# Side-chain swaps in a minibinder against a DUF86 domain-containing protein

The binder covered a mostly helical surface, with adjoining loops, on a DUF86 domain-containing protein from Actinomycetota. All structures and outcomes described here came from computational prediction, and binding was never measured.

Target sequence: MAAAPGAGVTRVVTPRQFDPDVVQSRLRHMRKLLDDLESFGPVDFEALETDSKLRYAVERILTQLVEVAVGINAHIGATLIGSVQPGYTDSFNLPVEAGALTKEAAERVRPSAGARNVLVHEYLTVDYAKVAIAASRAPEDYGRYIQEIADFLLRREGG

Starting 90-residue minibinder: EEEEEEESESESEREEEIIFDMIAILFRIAQSMKKKGNYTPEELRPLIELFRFIAALIKQFPDDDDEDAEFLISDLEFVREILNELRKKQ

Modelled complex:
Amino acid sequence: MAAAPGAGVTRVVTPRQFDPDVVQSRLRHMRKLLDDLESFGPVDFEALETDSKLRYAVERILTQLVEVAVGINAHIGATLIGSVQPGYTDSFNLPVEAGALTKEAAERVRPSAGARNVLVHEYLTVDYAKVAIAASRAPEDYGRYIQEIADFLLRREGG
Amino acid sequence: EEEEEEESESESEREEEIIFDMIAILFRIAQSMKKKGNYTPEELRPLIELFRFIAALIKQFPDDDDEDAEFLISDLEFVREILNELRKKQ
């Protein structure tokens, strides 16, 4: 079957349009990260201090959760708002503005973006108590973020 | 004048770090009590008092647009949830 111009040919790449499939893929990745984190059981200061493999895994998961969420926020900002927020913590305002995230959910996850900055810049002096708090909060806080963004995607499909 | 602003910012960062450390200590003790499950009201009361002390310290910061103070409050509120669980289980 010969393709008519524009009828099945998608040579145009990277349109600035909201892409729910990319967002959904990133939500699945975040869910996997939370599942891995929860599989460790309760993460406390002593465990992080004495088990370097656990510590590195937890820190990696927390960093990845923030990075993936910030990427989703940036996509929503660019495609649905027409705005960019250069700060990680401020990027959570974008999905709130778009109606994808409640202000309460954004406020719960925002501190972890600030903690990510500390983890990245101070590897030699990591505060394991702060990591333990972040790890203990993440399943509920990021679980809510995932659920609300997923609900937003469903509302757009159902419209 | 720039020197005073630099010193004030450094002092504020030091104060916030101390408060982070106090929240972390409170969390560590509360988490230990939750894990063990065997504690008395006399053991829990000092943690509640420490929580109130930390909350009062945070209120001394100029906190309207202070992102770091917002984060301190958020972590402290998370620890409060743990303390409430401990109190209810007594």

Each variant was built on, and compared with, the incumbent, the best design up to that point. Swaps always refer to the binder.

## E67W and F78Y

E67W with F78Y gave a large predicted loss. In binder helix 3, E67 had hydrogen-bonded to target T89, and F78 had rested on target S136 and R137. The variant could not be placed reliably, leaving its contacts unknown.

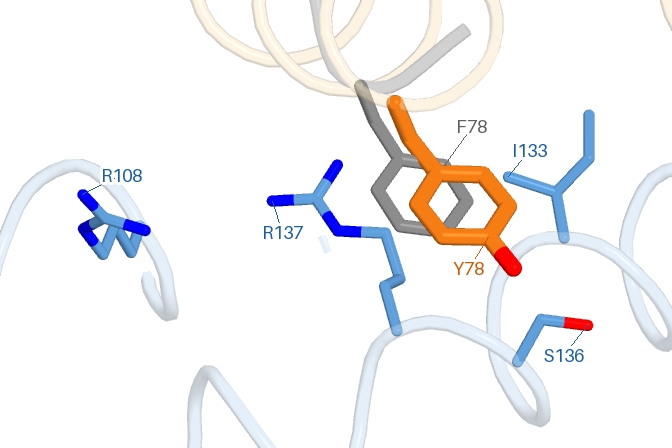
F78Y is shown near target I133, S136 and R137, with the old side chain gray, the new one orange and target residues blue. These views use one predicted model apiece and draw its polar contacts as dashes; the text goes by what most predictions agree on, which may be fewer bonds.

## I23L and F71I

The pair I23L and F71I was computed to be strongly unfavorable. Binder I23 had only grazed target I133, whereas F71 had lain against target P111 and G114. Isoleucine may have been a poor substitute for the flat ring, but no dependable binding mode emerged to check this.

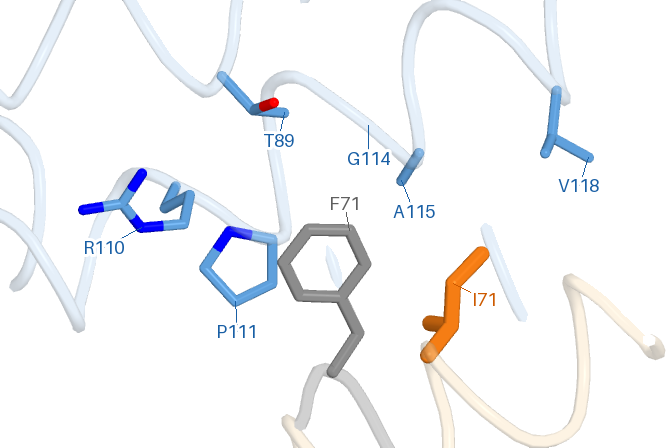
F71I is shown with target R110, P111, G114 and A115.

## A24F, Q31W and S74F

Together, A24F, Q31W and S74F underperformed badly in silico. Binder A24 had brushed target A129 and I133, Q31 had touched target D44, and S74 had hydrogen-bonded to target R137. The added rings may have crowded the interface, although the modelled complex was too uncertain to tell.

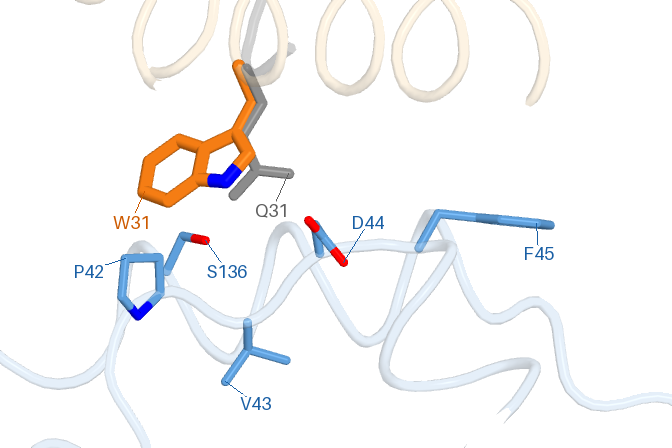
Q31W is overlaid on the incumbent's pose near target V43, D44 and F45.

## D21I and E70Q

D21I and E70Q were predicted to be harmless but brought no gain, so the starting design stayed. Binder position 21 made no lasting contact in either form. Glutamine removed the salt bridge from E70 to target R110, suggesting that this pairing was dispensable.

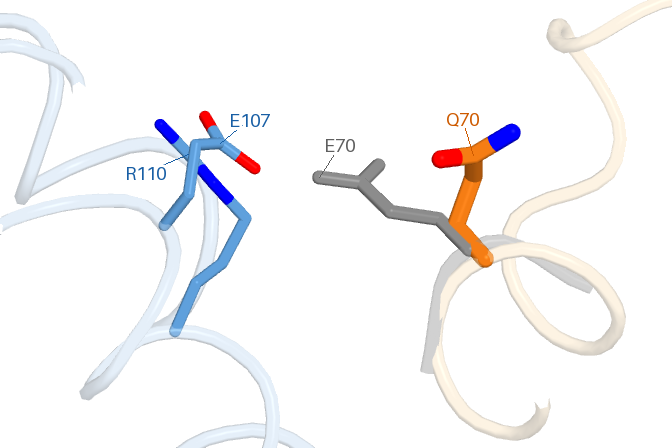
E70Q is shown beside target E107 and R110.

## F27L and E81Y

F27L plus E81Y was expected to hurt severely. In helix 1, F27 had covered target A132, I133 and S136, while E81 in helix 3 had formed a salt bridge with target R108. Reduced nonpolar coverage or the missing charge could explain why the variant found no convincing placement.

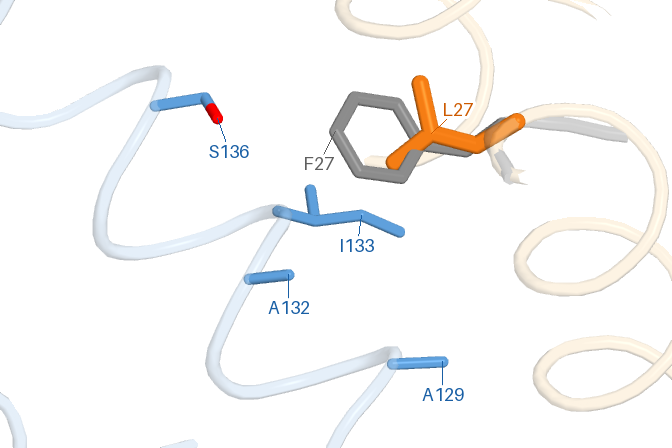
F27L is overlaid on the incumbent's pose near target A129, A132, I133 and S136.

## E70G, D75R and F78W

Combining E70G, D75R and F78W was predicted to be very harmful. Binder D75 had touched target I133 and paired with target R137, which an arginine would probably repel. Glycine could also have loosened helix 3, and tryptophan added bulk. Without a trustworthy complex, these explanations remained open.

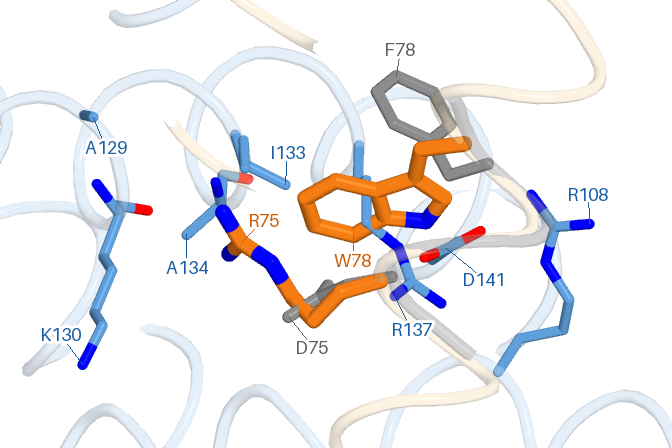
F78W and D75R are overlaid on the incumbent's pose near target R108, I133 and R137.

## R28I, S74L and F78V

R28I, S74L and F78V produced a predicted gain and were carried forward. Where R28 had touched only target F45, I28 also reached target T125, V126 and A129, a largely nonpolar patch suited to isoleucine. L74 gave up serine's hydrogen bonding to lie along target R108 and R137, while V78 met target I133 and R137.

The binder also shifted. Its D21 and A24 engaged target K130, and its F27 moved from target S136 to A129, while its links from E67 to target T89 and from E70 to target R110 disappeared. Better nonpolar packing plausibly drove the gain, but no single swap could be credited.

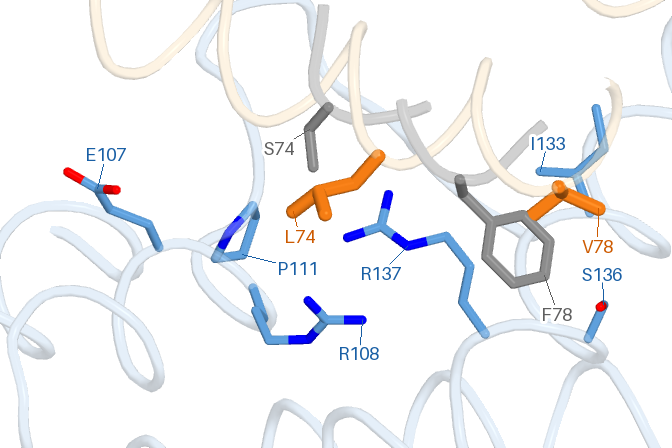
S74L and F78V are shown with target R108, I133, S136 and R137.

## E16G, F20Y and L74F

E16G, F20Y and L74F were computed to be neutral and were not kept. Binder position 16 remained marginal to the interface, and Y20 leaned on target K130 as F20 had. F74 retained target R108 and R137 and added E107, so a ring apparently fitted there in the shifted pose.

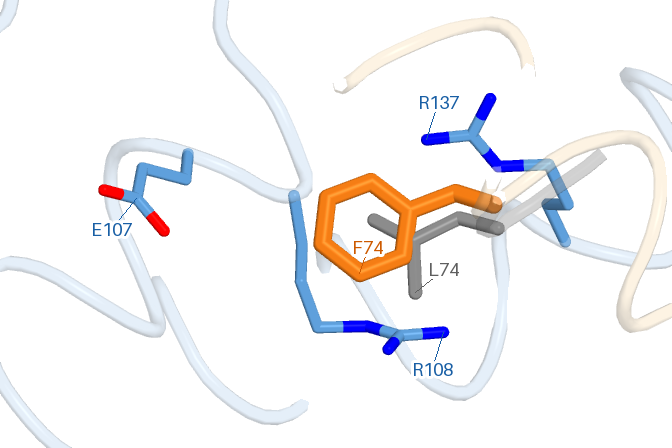
L74F is shown against target E107, R108 and R137.

## F20Y, D21I and F71M

A large predicted loss followed F20Y, D21I and F71M. Y20 still touched target K130, but I21 lost the salt bridge to it. F71 had contacted target R110, S112 and R137, whereas M71 reached only target P111. Since F20Y had just been tolerated, the other swaps were likelier causes; the earlier tolerance of D21I predated its salt bridge.

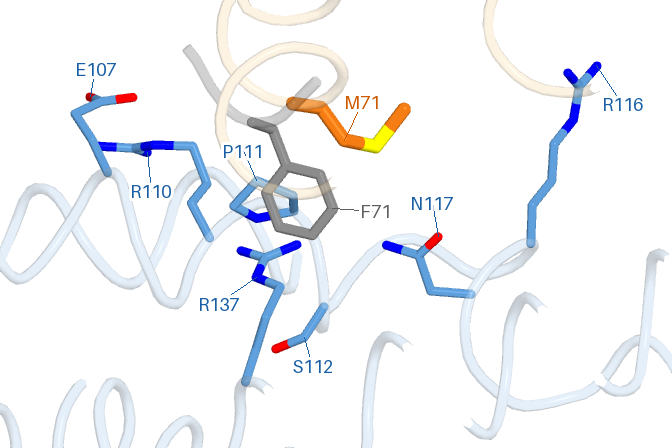
F71M is shown among target R110, P111, S112 and R137.

## F20W, D21Q and A24V

The variant with F20W, D21Q and A24V roughly matched the incumbent in silico and did not replace it. W20 and V24 kept target K130 and added target R116 and V126, respectively. Q21 gave up the salt bridge, and binder F71 slipped off target R110 and S112. The new packing may have offset these losses.

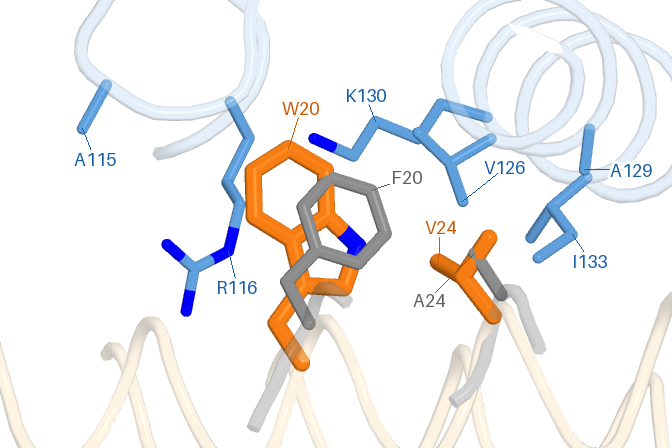
A24V and F20W are shown with target R116, V126 and K130.

## F20P, K35R and L74R

F20P, K35R and L74R were computed to be highly unfavorable. Proline, which tends to disrupt helices, scarcely reached target K130. R74 kept leucine's neighbors but set a positive charge beside target R108. Either effect could have outweighed the salt bridge that R35 added to target D44 alongside the existing one to target E46.

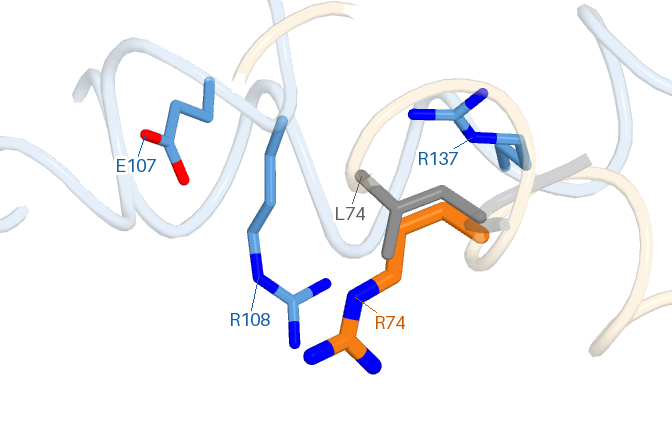
L74R is shown beside target E107, R108 and R137.

## F51Y and E70I

F51Y with E70I outperformed the incumbent in silico and took its place. Binder E70 had sat against target E107, acid beside acid; isoleucine preserved the contact without the charge. Relief of repulsion was the likely explanation. Position 51 in helix 2 had no persistent target contact before or after, though an effect on the binder's fold could not be excluded.

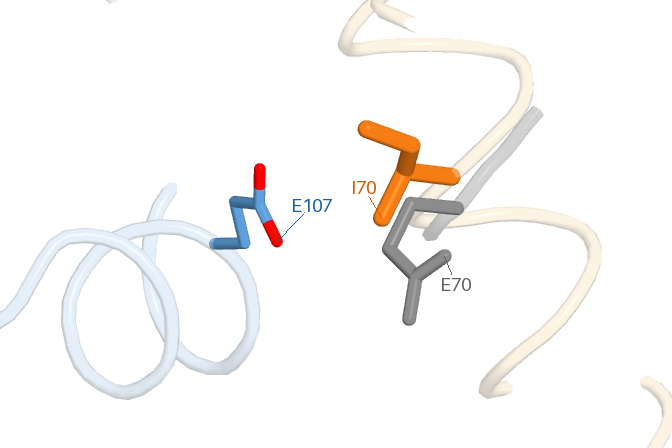
E70I is shown next to target E107.

## F20S and S32R

F20S and S32R were expected to hurt greatly. F20 had spanned target G114 and K130, but serine only skimmed the lysine. Binder E16, E17 and D68 also lost their respective contacts with target G114, N117 and S112. A new salt bridge from R32 to target E46 apparently could not compensate.

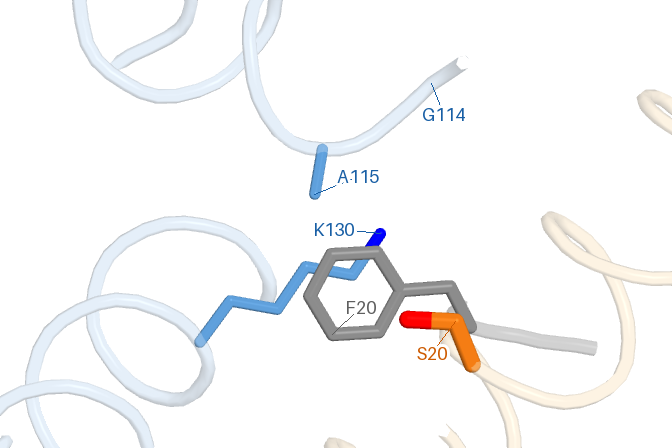
F20S is shown with target G114, A115 and K130.

## E16D, F20A and F71L

E16D, F20A and F71L underperformed by a wide margin in silico. The shorter D16 lost hydrogen bonds to target S112 and the G114 backbone, and A20 hardly met target K130. Of target R110, P111, S112, A115 and R137, all contacted by F71, leucine kept only P111. Each swap shrank a side chain, and any could have contributed.

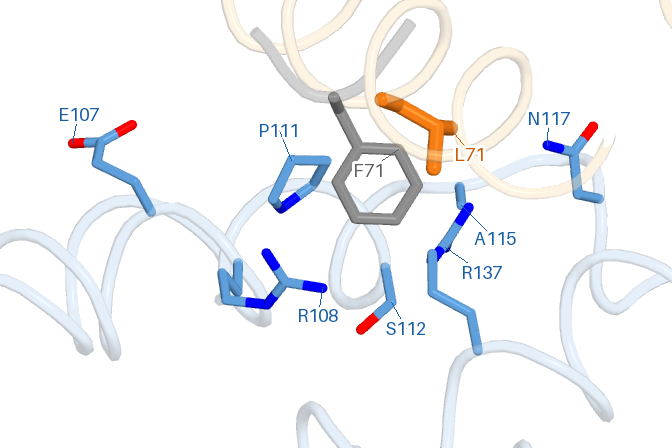
F71L is shown among target P111, S112, A115 and R137.

## K35R and F71D

K35R with F71D was predicted to be harmful. R35 preserved the salt bridge to target E46. D71 traded much of the ring's packing for salt bridges to target R116 and R137, while binder E16 and E17 lost their hydrogen bonds. Charge pairing may explain why this loss was smaller than in other variants that replaced F71, although the accompanying swaps differed.

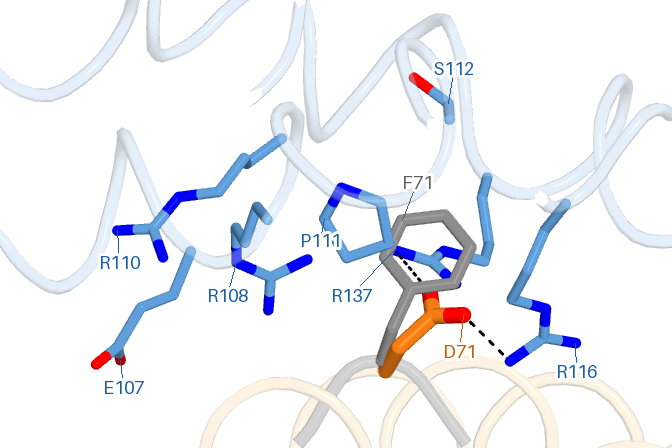
F71D is shown with target P111, R116 and R137.

## A24K, K35R and I70M

A24K, K35R and I70M led to a large predicted loss. A24 had nestled against target K130; K24 instead touched target A129 and paired with target D127. R35 kept target E46, M70 only brushed target E104 and E107, and the hydrogen bonds from binder E16 and E17 vanished. The long lysine may have displaced helix 1, but looser packing at position 70 could also have mattered.

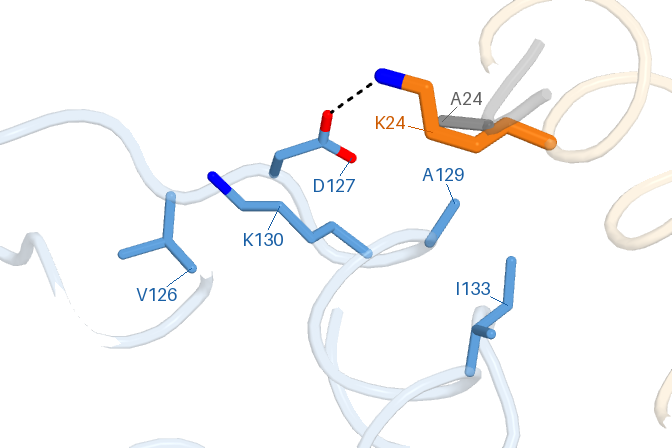
A24K is shown near target D127, A129 and K130.

## The final design

The best design carried R28I, F51Y, E70I, S74L and F78V. It showed a large predicted gain over the start, and its interface was modelled with confidence.

Final sequence: EEEEEEESESESEREEEIIFDMIAILFIIAQSMKKKGNYTPEELRPLIELYRFIAALIKQFPDDDDEDAIFLILDLEVVREILNELRKKQ

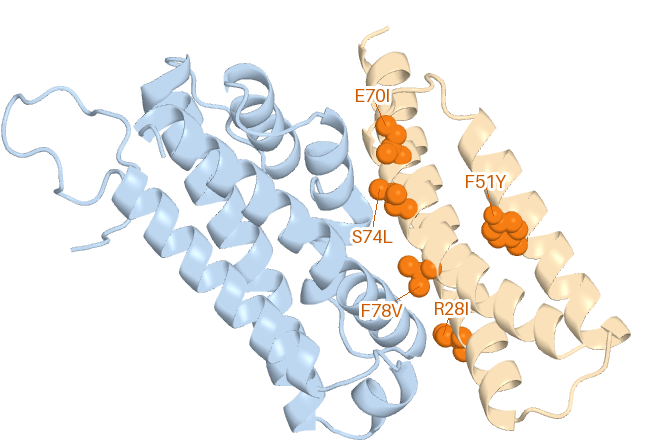
The final complex is shown with the target pale blue, the binder pale orange and side chains that differ from the start as orange spheres.

## What the predictions favored

Because swaps always came in groups, preferences at single positions were inferred. On binder helix 1, the predictions favored nonpolar F27 and I28 over the patch around target F45 and A129, with an aromatic residue at 20 and a small one at 24 against target K130. Polar contacts bordered this core: binder E16, E17, D21 and K35 met target S112, N117, K130 and E46, respectively.

On helix 3, they favored phenylalanine at 71 against the target's R110–S112 loop and an acid at 75 facing target R137. Nonpolar side chains suited position 70 beside target E107, position 74 along target R108 and R137, and position 78, where a compact valine met target I133.

The changes to avoid, by these predictions, were replacing F71, losing the ring at 20 or 27, and placing positive charge at 24, 74 or 75, close to the target's own lysine and arginines. Extra salt bridges did not rescue variants that gave up central packing.